# Mutating a minibinder against DSCD75

The target is a bacterial protein annotated as mesenchymal stem cell protein DSCD75, and the sequence here may be a single domain of it.

Target sequence: MNLYIRLLVLLIRGLFFKPRITDMMAVQSLRFNVLPNDLDSNMHMNNGRYLTIMDLGRFDLILRNGLLRAMIKRKAIPVLASVSTRYRISLAPFEPYRLETRVICWDPKWVYMEQRFVITKGKKAGAVAAIALVKGGFYDQVAKRTVPTEELLGIIGMKFKSPPMPDHVRGWVEAEDALRSVTAE

Starting binder, 63 residues: SHHEEARREAAAFFLFLSRVLMGIYKYLKRLADENGASDEMRDRIQRIKEVADYSYLLKELLQ

The predicted pose of the binder on its target:
């Protein structure tokens, strides 16, 4: 129930009020409050809830950057290959925060994103409560493969090279590759 | 099961969303065609249809 309501609010704001994204690298924000349904038994935001809120931030990008038409044509769905979340400050009941989402860089197959939960009011205003690295893409159900990132850039009319992969992202990607090889896929 | 119930609830939600948004789209499209609309407004109207179409796709994938 809570997730559907937040999705509807996101759609209303994105469809009727927010502009189309023109700078793919710019930070995009969504504002929230911690609600009773977000809490764990310790009365702080449940760690799993961070993941579902981050999904909304990435959907806001898709809604506003022009990819949605292409996803319909390909019957494509978002694919989340990996997420690494560092929790720094617990979010208390009713605490106002924003979710910041930005594209960091990409390779031929994956887009790498950073997402931040930032407290917006009180003494801790501006503090980063949690930060995540996200490795994602889109699965094309017609072609039966992940959509190449070059094609994604073409769809949204953006033609520039990926920024260099920062060292902390590279280290994380290397650890992810090592983890993948443990399952021998 | 919990997974089957959740899947049916999500499918019902996306079907409902698709129908509502398509209705809004058709109404606003007609007004824009009859009265004129800025490029920005026509883009927003078209995005409503895109969300409606994708909601329907998600409903189909859940079933």
């Amino acid at each position: 129930m809570n997730l559907y309501i937040r999705l509807l609010v996101l759609l209303i704001r994105g469809l009727f009020f927010k502009p189309r994204i023109t700078d793919m690298m710019a930070v995009q924000s969504l504002r929230f409050n911690v609600l009773p349904n977000d809490l764990d038994s310790n009365m702080h935001m449940n760690n799993g809830r961070y993941l579902t809120i981050m999904d909304l931030g990435r959907f806001d990008l898709i809604l506003r950057n022009g990819l949605l038409r292409a996803m319909i044509k390909r019957k494509a769905i978002p694919v989340l290959a990996s997420v690494s979340t560092r929790y720094r400050i617990s979010l208390a009941p009713f605490e106002p925060y924003r979710l910041e989402t930005r594209v960091i860089c990409w390779d031929p197959k994956w887009v790498y994103m950073e997402q931040r939960f930032v407290i917006t009011k009180g003494k801790k205003a501006g503090a980063v409560a949690a930060i995540a690295l996200v490795k994602g893409g889109f699965y094309d159900q017609v072609a039966k493969r992940t959509v190449p990132t070059e094609e994604l850039l073409g769809i949204i009319g953006m033609k520039f090279k990926s920024p260099p992969m920062p060292d902390h992202v590279r280290g994380w990607v290397e650890a992810e590759d090592a983890l993948r090889s443990v399952t021998a896929e | 099961s919990h997974h089957e119930e959740a899947r049916r609830e999500a499918a019902a939600f996306f079907l409902f969303l698709s129908r509502v948004l398509m209705g809004i789209y058709k109404y606003l499209k007609r007004l824009a065609d009859e009265n004129g609309a800025s490029d920005e407004m026509r883009d927003r109207i078209q995005r409503i249809k895109e969300v409606a179409d994708y909601s329907y796709l998600l409903k189909e994938l859940l079933q």

The target's site is largely helical. Its hydrophobic residues include Tyr4, Leu7, Leu11, Leu15, Phe16, Leu63, Leu68 and Ile72, accompanied by the positively charged Lys18, Arg20, Arg69 and Lys75. The binder meets this surface with two helices.

Each variant is made from the best design so far and compared with it, and all mutations are in the binder. Structures and outcomes alike come from computation rather than measurement.

## Glu40→Asp and Lys59→Tyr

Do Glu40→Asp and Lys59→Tyr undermine what the starting design already does well?

Result: No, they are predicted to build on it, and both are carried forward. Neither helix 2 position holds a steady target contact before or after, although binder Arg47 now rests against target Arg20. The contacts do not clearly explain the gain, and neither mutation can be credited alone.

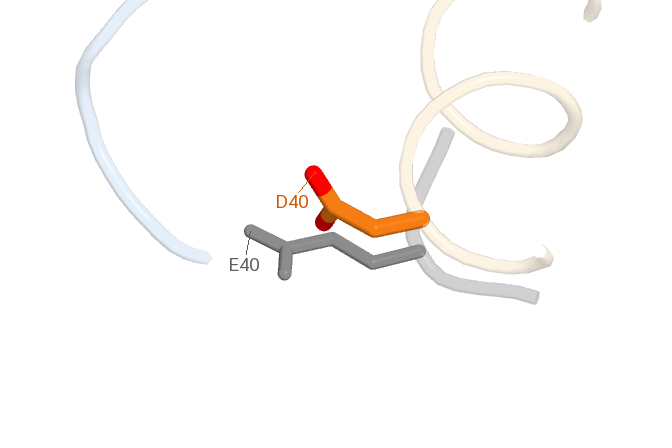
Glu40→Asp, with the old side chain gray and the new one orange; target residues, blue in close-ups, are too distant to appear here. Dashes in these pictures mark polar contacts in a single prediction; the text follows the consensus of the predictions, so the two can differ.

## Phe14→Leu and Arg47→Gln

Were the binder to carry Phe14→Leu and Arg47→Gln, how would it fare?

Result: Likely far worse than the best design so far. On helix 1, position 14 loses a faint contact with target Leu7. On helix 2, Gln47 keeps the hydrogen bond to the backbone of target Leu63 and trades target Arg20 for Leu15. New polar contacts appear elsewhere, but binder Asp53 and Leu57 leave target Ile72 and Lys75, suggesting an unfavourable shift of helix 2.

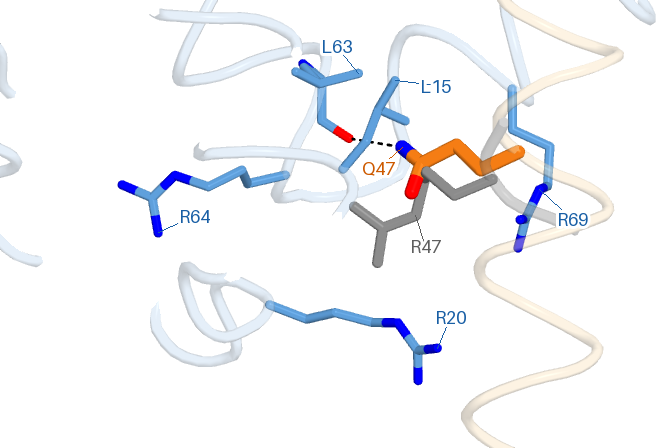
Arg47→Gln among target Leu15, Arg20, Leu63, Arg64 and Arg69.

## Arg44→Leu

Does the Arg44→Leu variant lose predicted affinity for the target?

Result: Yes, predicted affinity is lost. Binder Arg44, on helix 2, hydrogen-bonds to the backbone of target Leu15 and Lys18. Leucine lies against target Leu15 and Phe16, but its side chain cannot donate hydrogen bonds. Hydrophobic contact seems a poor substitute for that polar anchor.

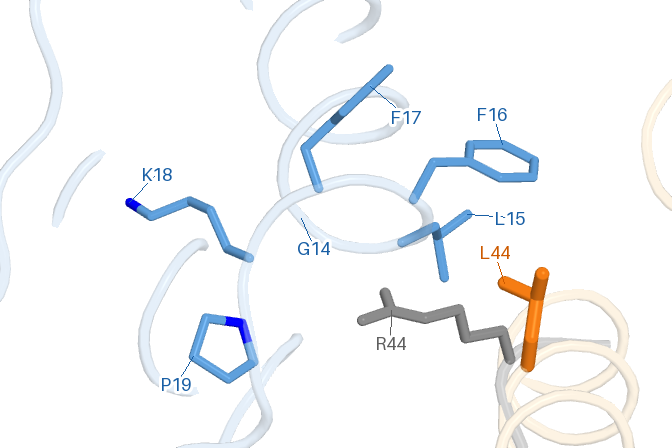
Arg44→Leu beside the target stretch from Gly14 to Pro19.

## Arg44→Ala and Arg47→Lys

How is the computed thermodynamic favourability of binding affected by Arg44→Ala and Arg47→Lys?

Result: It is predicted to fall sharply. The variant cannot be placed reliably on the target, so its contacts are unknown. Alanine cannot reproduce the hydrogen bonds of binder Arg44, and lysine may not preserve the bond from position 47 to target Leu63. Either change could contribute.

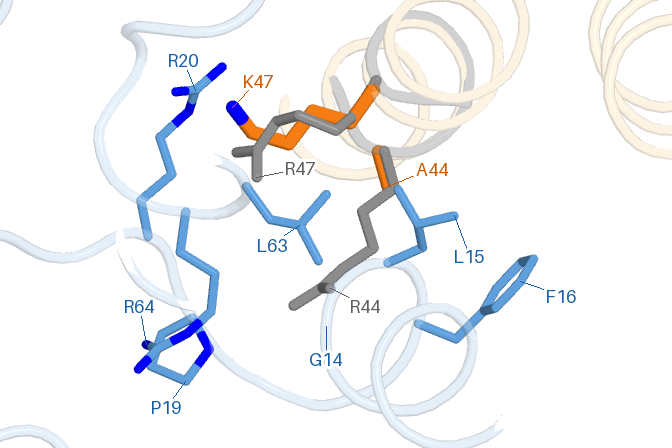
Arg44→Ala and Arg47→Lys laid onto the earlier design's pose, near target Leu15, Phe16, Arg20 and Leu63.

## Leu17→Pro

Does modelled binding get worse or better with Leu17→Pro?

Result: Far worse, most likely. Binder Leu17 sits against target Leu11, whereas proline makes no lasting contact, and binder Val51 also loses target Leu15. Proline lacks the backbone amide hydrogen that a helix relies on, so it may distort helix 1 as well.

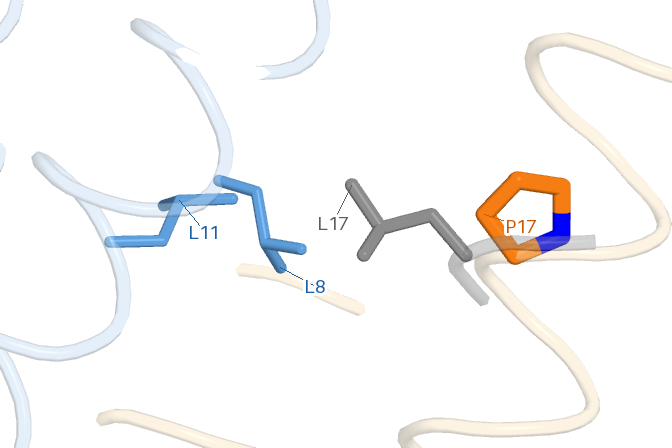
Leu17→Pro beside target Leu8 and Leu11.

## Arg47→Tyr

Is the Arg47→Tyr variant predicted to bind less well than the best design so far?

Result: No; better binding is predicted, and Tyr47 is kept. Arginine holds a positive charge close to target Arg20. Tyrosine removes that charge, retains the hydrogen bond to the backbone of target Leu63, and nestles among target Leu15, Leu63 and Arg69. Binder Ile24 and Leu28 also reach target Phe16, while some helix 2 contacts fade. A neutral ring probably suits this hydrophobic patch edged with arginines.

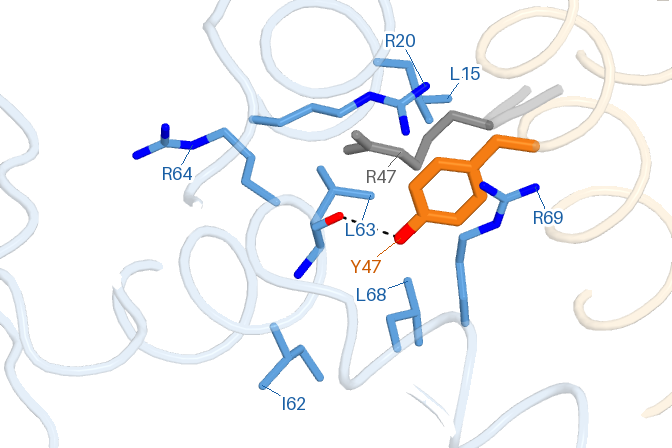
Arg47→Tyr among target Leu15, Arg20, Leu63, Leu68 and Arg69.

## Leu21→Phe and Glu50→Lys

Do Leu21→Phe and Glu50→Lys undermine what the best design so far does well?

Result: Yes, severely, according to the prediction, and no trustworthy bound arrangement emerges. Beforehand, Leu21 on binder helix 1 grazes target Leu11 and Ile12, and Glu50 on helix 2 forms a salt bridge with target Arg69. Lysine could turn that attraction into repulsion, and phenylalanine could crowd its neighbours, but the effects cannot be separated.

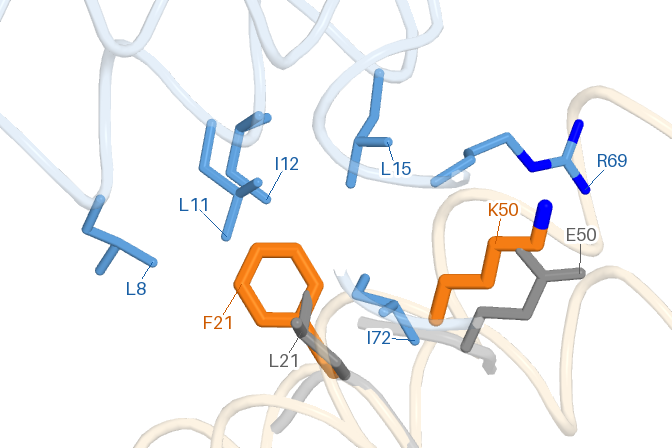
Leu21→Phe and Glu50→Lys laid onto the earlier design's pose, near target Leu11, Ile12, Arg69 and Ile72.

## Tyr47→Glu

Were the binder to carry Tyr47→Glu, how would it fare?

Result: Likely far worse than the best design so far. The modelled complex is too uncertain to reveal new contacts. Glutamate might seem a natural partner for the target's arginines, but it removes the ring lying against target Leu15, Leu63 and Arg69, and burying a charge beside leucines is probably costly.

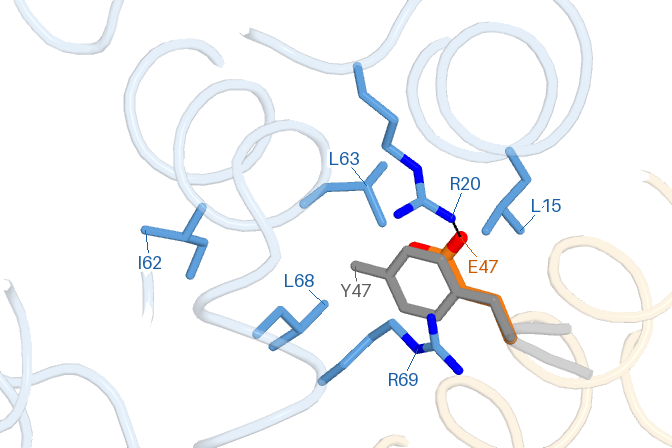
Tyr47→Glu with target Leu15, Arg20, Leu63 and Arg69.

## Glu9→Tyr and Asp43→Glu

Does the variant with Glu9→Tyr and Asp43→Glu lose computed affinity?

Result: Yes, a large loss is predicted. On helix 1, position 9 gives up a glancing contact with target Tyr4. On helix 2, Asp43 forms salt bridges with target Arg20 and Arg69, while the longer glutamate keeps only the latter. Binder Ala10, Leu17 and Ile24 lose contacts too. Side-chain length may matter at position 43, though Tyr9 could share the blame.

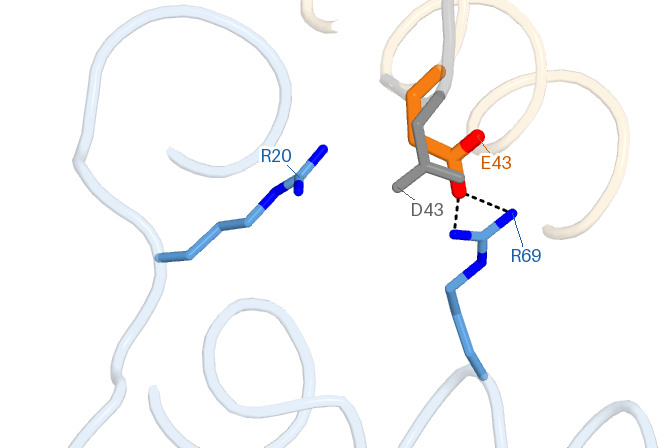
Asp43→Glu with target Arg20 and Arg69.

## Val51→Ile and Leu57→Trp

How do Val51→Ile and Leu57→Trp affect the predicted thermodynamic favourability of binding?

Result: It is computed to go up, and both helix 2 mutations are kept. Position 51 switches from target Leu11 to Leu68. Where Leu57 has no steady partner, tryptophan reaches target Lys75 and Ile77, and binder Leu61 also meets target Gln141. The added packing plausibly outweighs some lost helix 1 contacts, though each mutation's share is unknown.

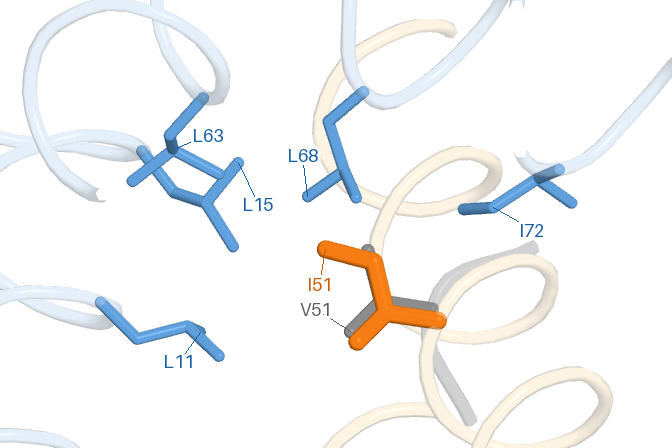
Val51→Ile among target Leu11, Leu15, Leu63, Leu68 and Ile72.

## Tyr47→Trp

Does modelled binding get worse or better with Tyr47→Trp?

Result: Worse, most likely. Tryptophan still meets target Leu15, Leu63 and Arg69, but the hydrogen bond to the target backbone disappears. Binder Phe13 also loses target Leu7, and binder Ile51 loses target Leu68. The larger ring may push the binder out of its closest fit.

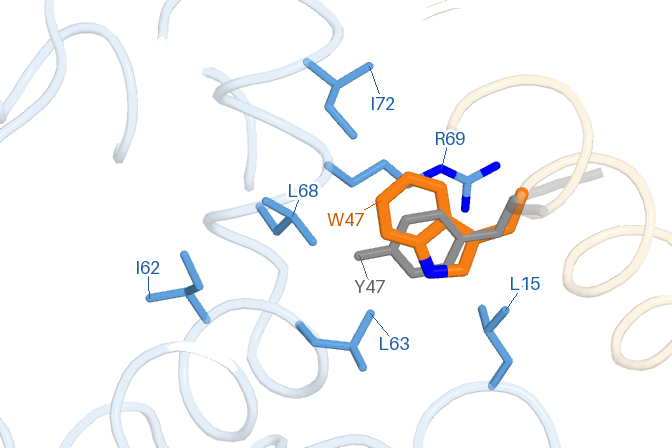
Tyr47→Trp among target Leu15, Leu63, Leu68, Arg69 and Ile72.

## Leu28→Trp and Glu50→Gln

Is weaker binding expected with Leu28→Trp and Glu50→Gln?

Result: Yes, weaker binding is predicted. Position 28, on helix 1, contacts target Phe16 with either side chain. Neutral Gln50 gives up the salt bridge and only skims target Arg69 and Ile72. Binder Leu17 and Asp43 gain contacts, apparently without compensating. The missing charge pair is a plausible cause, although it is not tested alone.

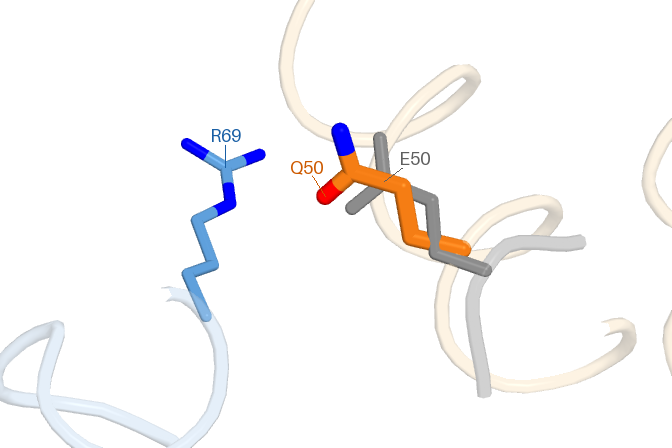
Glu50→Gln beside target Arg69.

## Ile48→Ala

Does Ile48→Ala undermine what the best design so far does well?

Result: No, it is predicted to build on it, and Ala48 is kept. On helix 2, isoleucine presses against target Phe16, while alanine only brushes target Leu15 and Phe16. In exchange, binder Leu17 and Ile24 regain target Leu11 and Phe16, respectively, and binder Asp40 adds a backbone hydrogen bond to target Arg20. A smaller side chain may let both helices settle closer to the target.

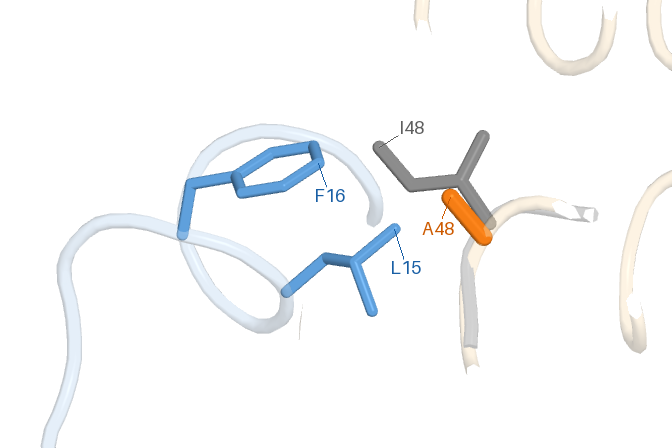
Ile48→Ala beside target Leu15 and Phe16.

## Asp43→Pro and Ala48→Gln

Were the binder to carry Asp43→Pro and Ala48→Gln, how would it fare?

Result: Likely far worse than the best design so far. Proline forfeits the salt bridges to target Arg20 and Arg69 and may strain helix 2. Gln48 leans on target Leu15 and Phe16, and some packing appears elsewhere, but the contacts that arrived with Ala48 vanish. Lost charge and restored bulk could both contribute.

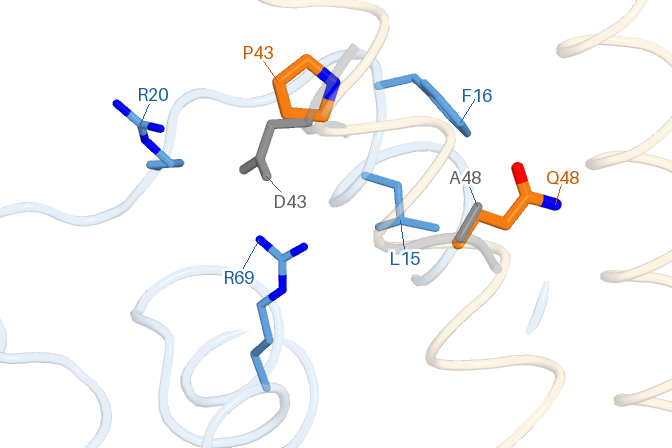
Asp43→Pro and Ala48→Gln with target Leu15, Phe16, Arg20 and Arg69.

## Glu50→Arg and Trp57→Gln

Does the variant with Glu50→Arg and Trp57→Gln lose predicted affinity?

Result: Yes, affinity is expected to drop. Binder Arg50 replaces the salt bridge with marginal contacts to target Arg69, Ile72 and Lys73, and Gln57 lets go of target Lys75 and Ile77. Losing either the charge pair or the aromatic packing could account for the decline.

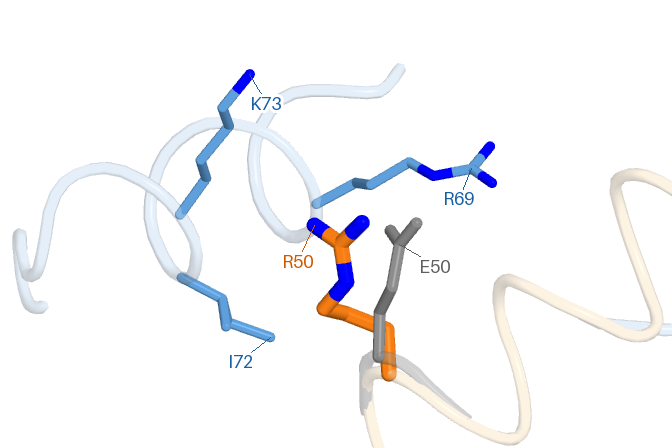
Glu50→Arg near target Arg69, Ile72 and Lys73.

## Asn35→Glu

How is the computed thermodynamic favourability of binding affected by Asn35→Glu?

Result: It is predicted to be essentially unaffected, and the mutation is not adopted. Neither side chain at this helix 1 position engages the target consistently, so the added charge is probably too remote to matter.

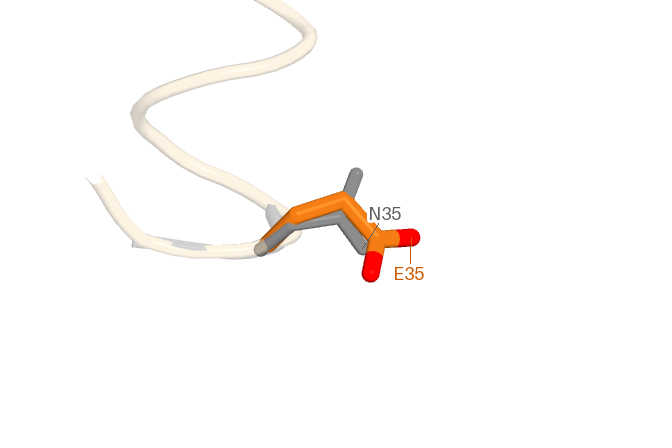
Asn35→Glu, with no target residue near enough to be drawn.

## Ala10→Val and Leu61→Val

Does modelled binding get worse or better with Ala10→Val and Leu61→Val?

Result: Most likely neither, and the pair is not kept. Position 10, on helix 1, only grazes target Tyr4 either way. On helix 2, Val61 and Trp57 make firmer contact with target Gln141, but this appears to add little.

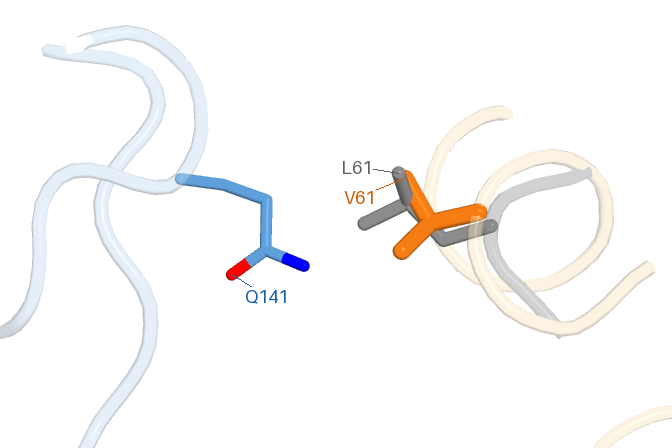
Leu61→Val beside target Gln141.

## Asp40→Glu and Tyr47→Phe

Is weaker binding expected with Asp40→Glu and Tyr47→Phe?

Result: No, comparable binding is predicted, and the best design so far stands. Binder Glu40 loses the salt bridge and backbone hydrogen bond to target Arg20, and binder Ile51 leaves target Leu68. Phe47 lacks tyrosine's hydrogen bond but still fits among target Leu15, Leu63 and Arg69. This suggests that the ring matters more than its hydroxyl, although the paired mutation leaves some doubt.

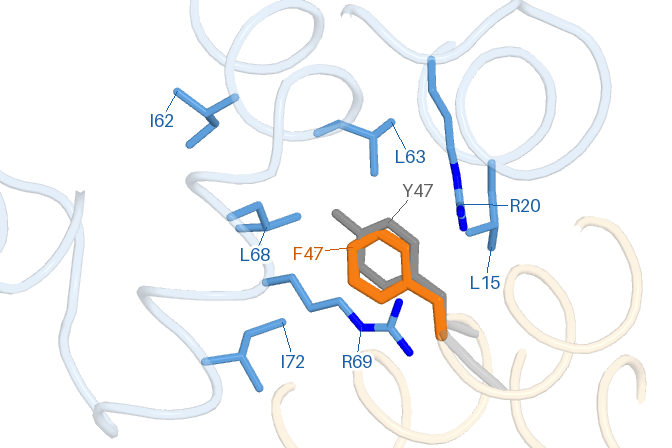
Tyr47→Phe among target Leu15, Arg20, Leu63, Leu68 and Arg69.

## The best design overall

The best design is the Ile48→Ala variant, which also carries Glu40→Asp, Arg47→Tyr, Val51→Ile, Leu57→Trp and Lys59→Tyr. It is predicted to bind far better than the starting design, and its interface is modelled with confidence.

Final sequence: SHHEEARREAAAFFLFLSRVLMGIYKYLKRLADENGASDDMRDRIQYAKEIADYSYWLYELLQ

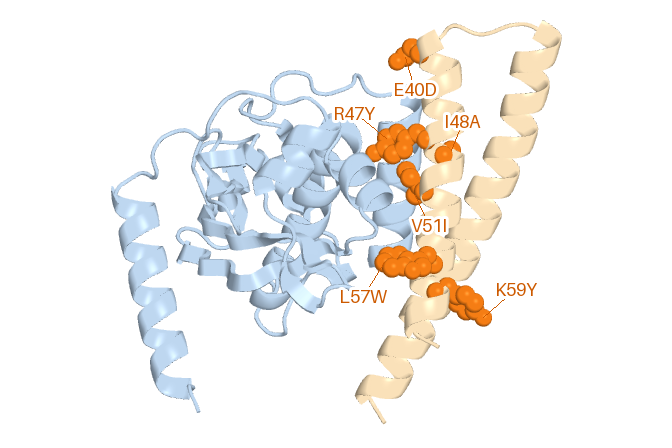
The whole final complex, with the target pale blue, the binder pale orange and the side chains that differ from the start as orange spheres.

## What this target wants from a binder

The predictions favour a hydrophobic face bordered by acidic residues. On binder helix 1, Phe13 covers target Tyr4 and Leu7, Leu17 and Leu21 meet target Leu11, and Ile24 and Leu28 meet target Phe16.

On helix 2, they favour a medium-sized aromatic ring at position 47, tyrosine or probably phenylalanine, with a small residue at 48 and an arginine at 44 to bond to the target backbone. Binder Asp43 pairs with target Arg20 and Arg69, and binder Glu50 with target Arg69, though the evidence for both comes from paired mutations. Binder Ile51 and Trp57, favoured together, extend the packing to target Leu68, Lys75 and Ile77. Binder Tyr54, never varied, rests on target Ile72 and bonds to the backbone of target Ala76.

The predictions argue against proline at binder position 17, leucine at 44, and a charged or oversized side chain at 47. With less certainty, they also discourage replacing Asp43, removing the negative charge at 50, or adding bulk back at 48.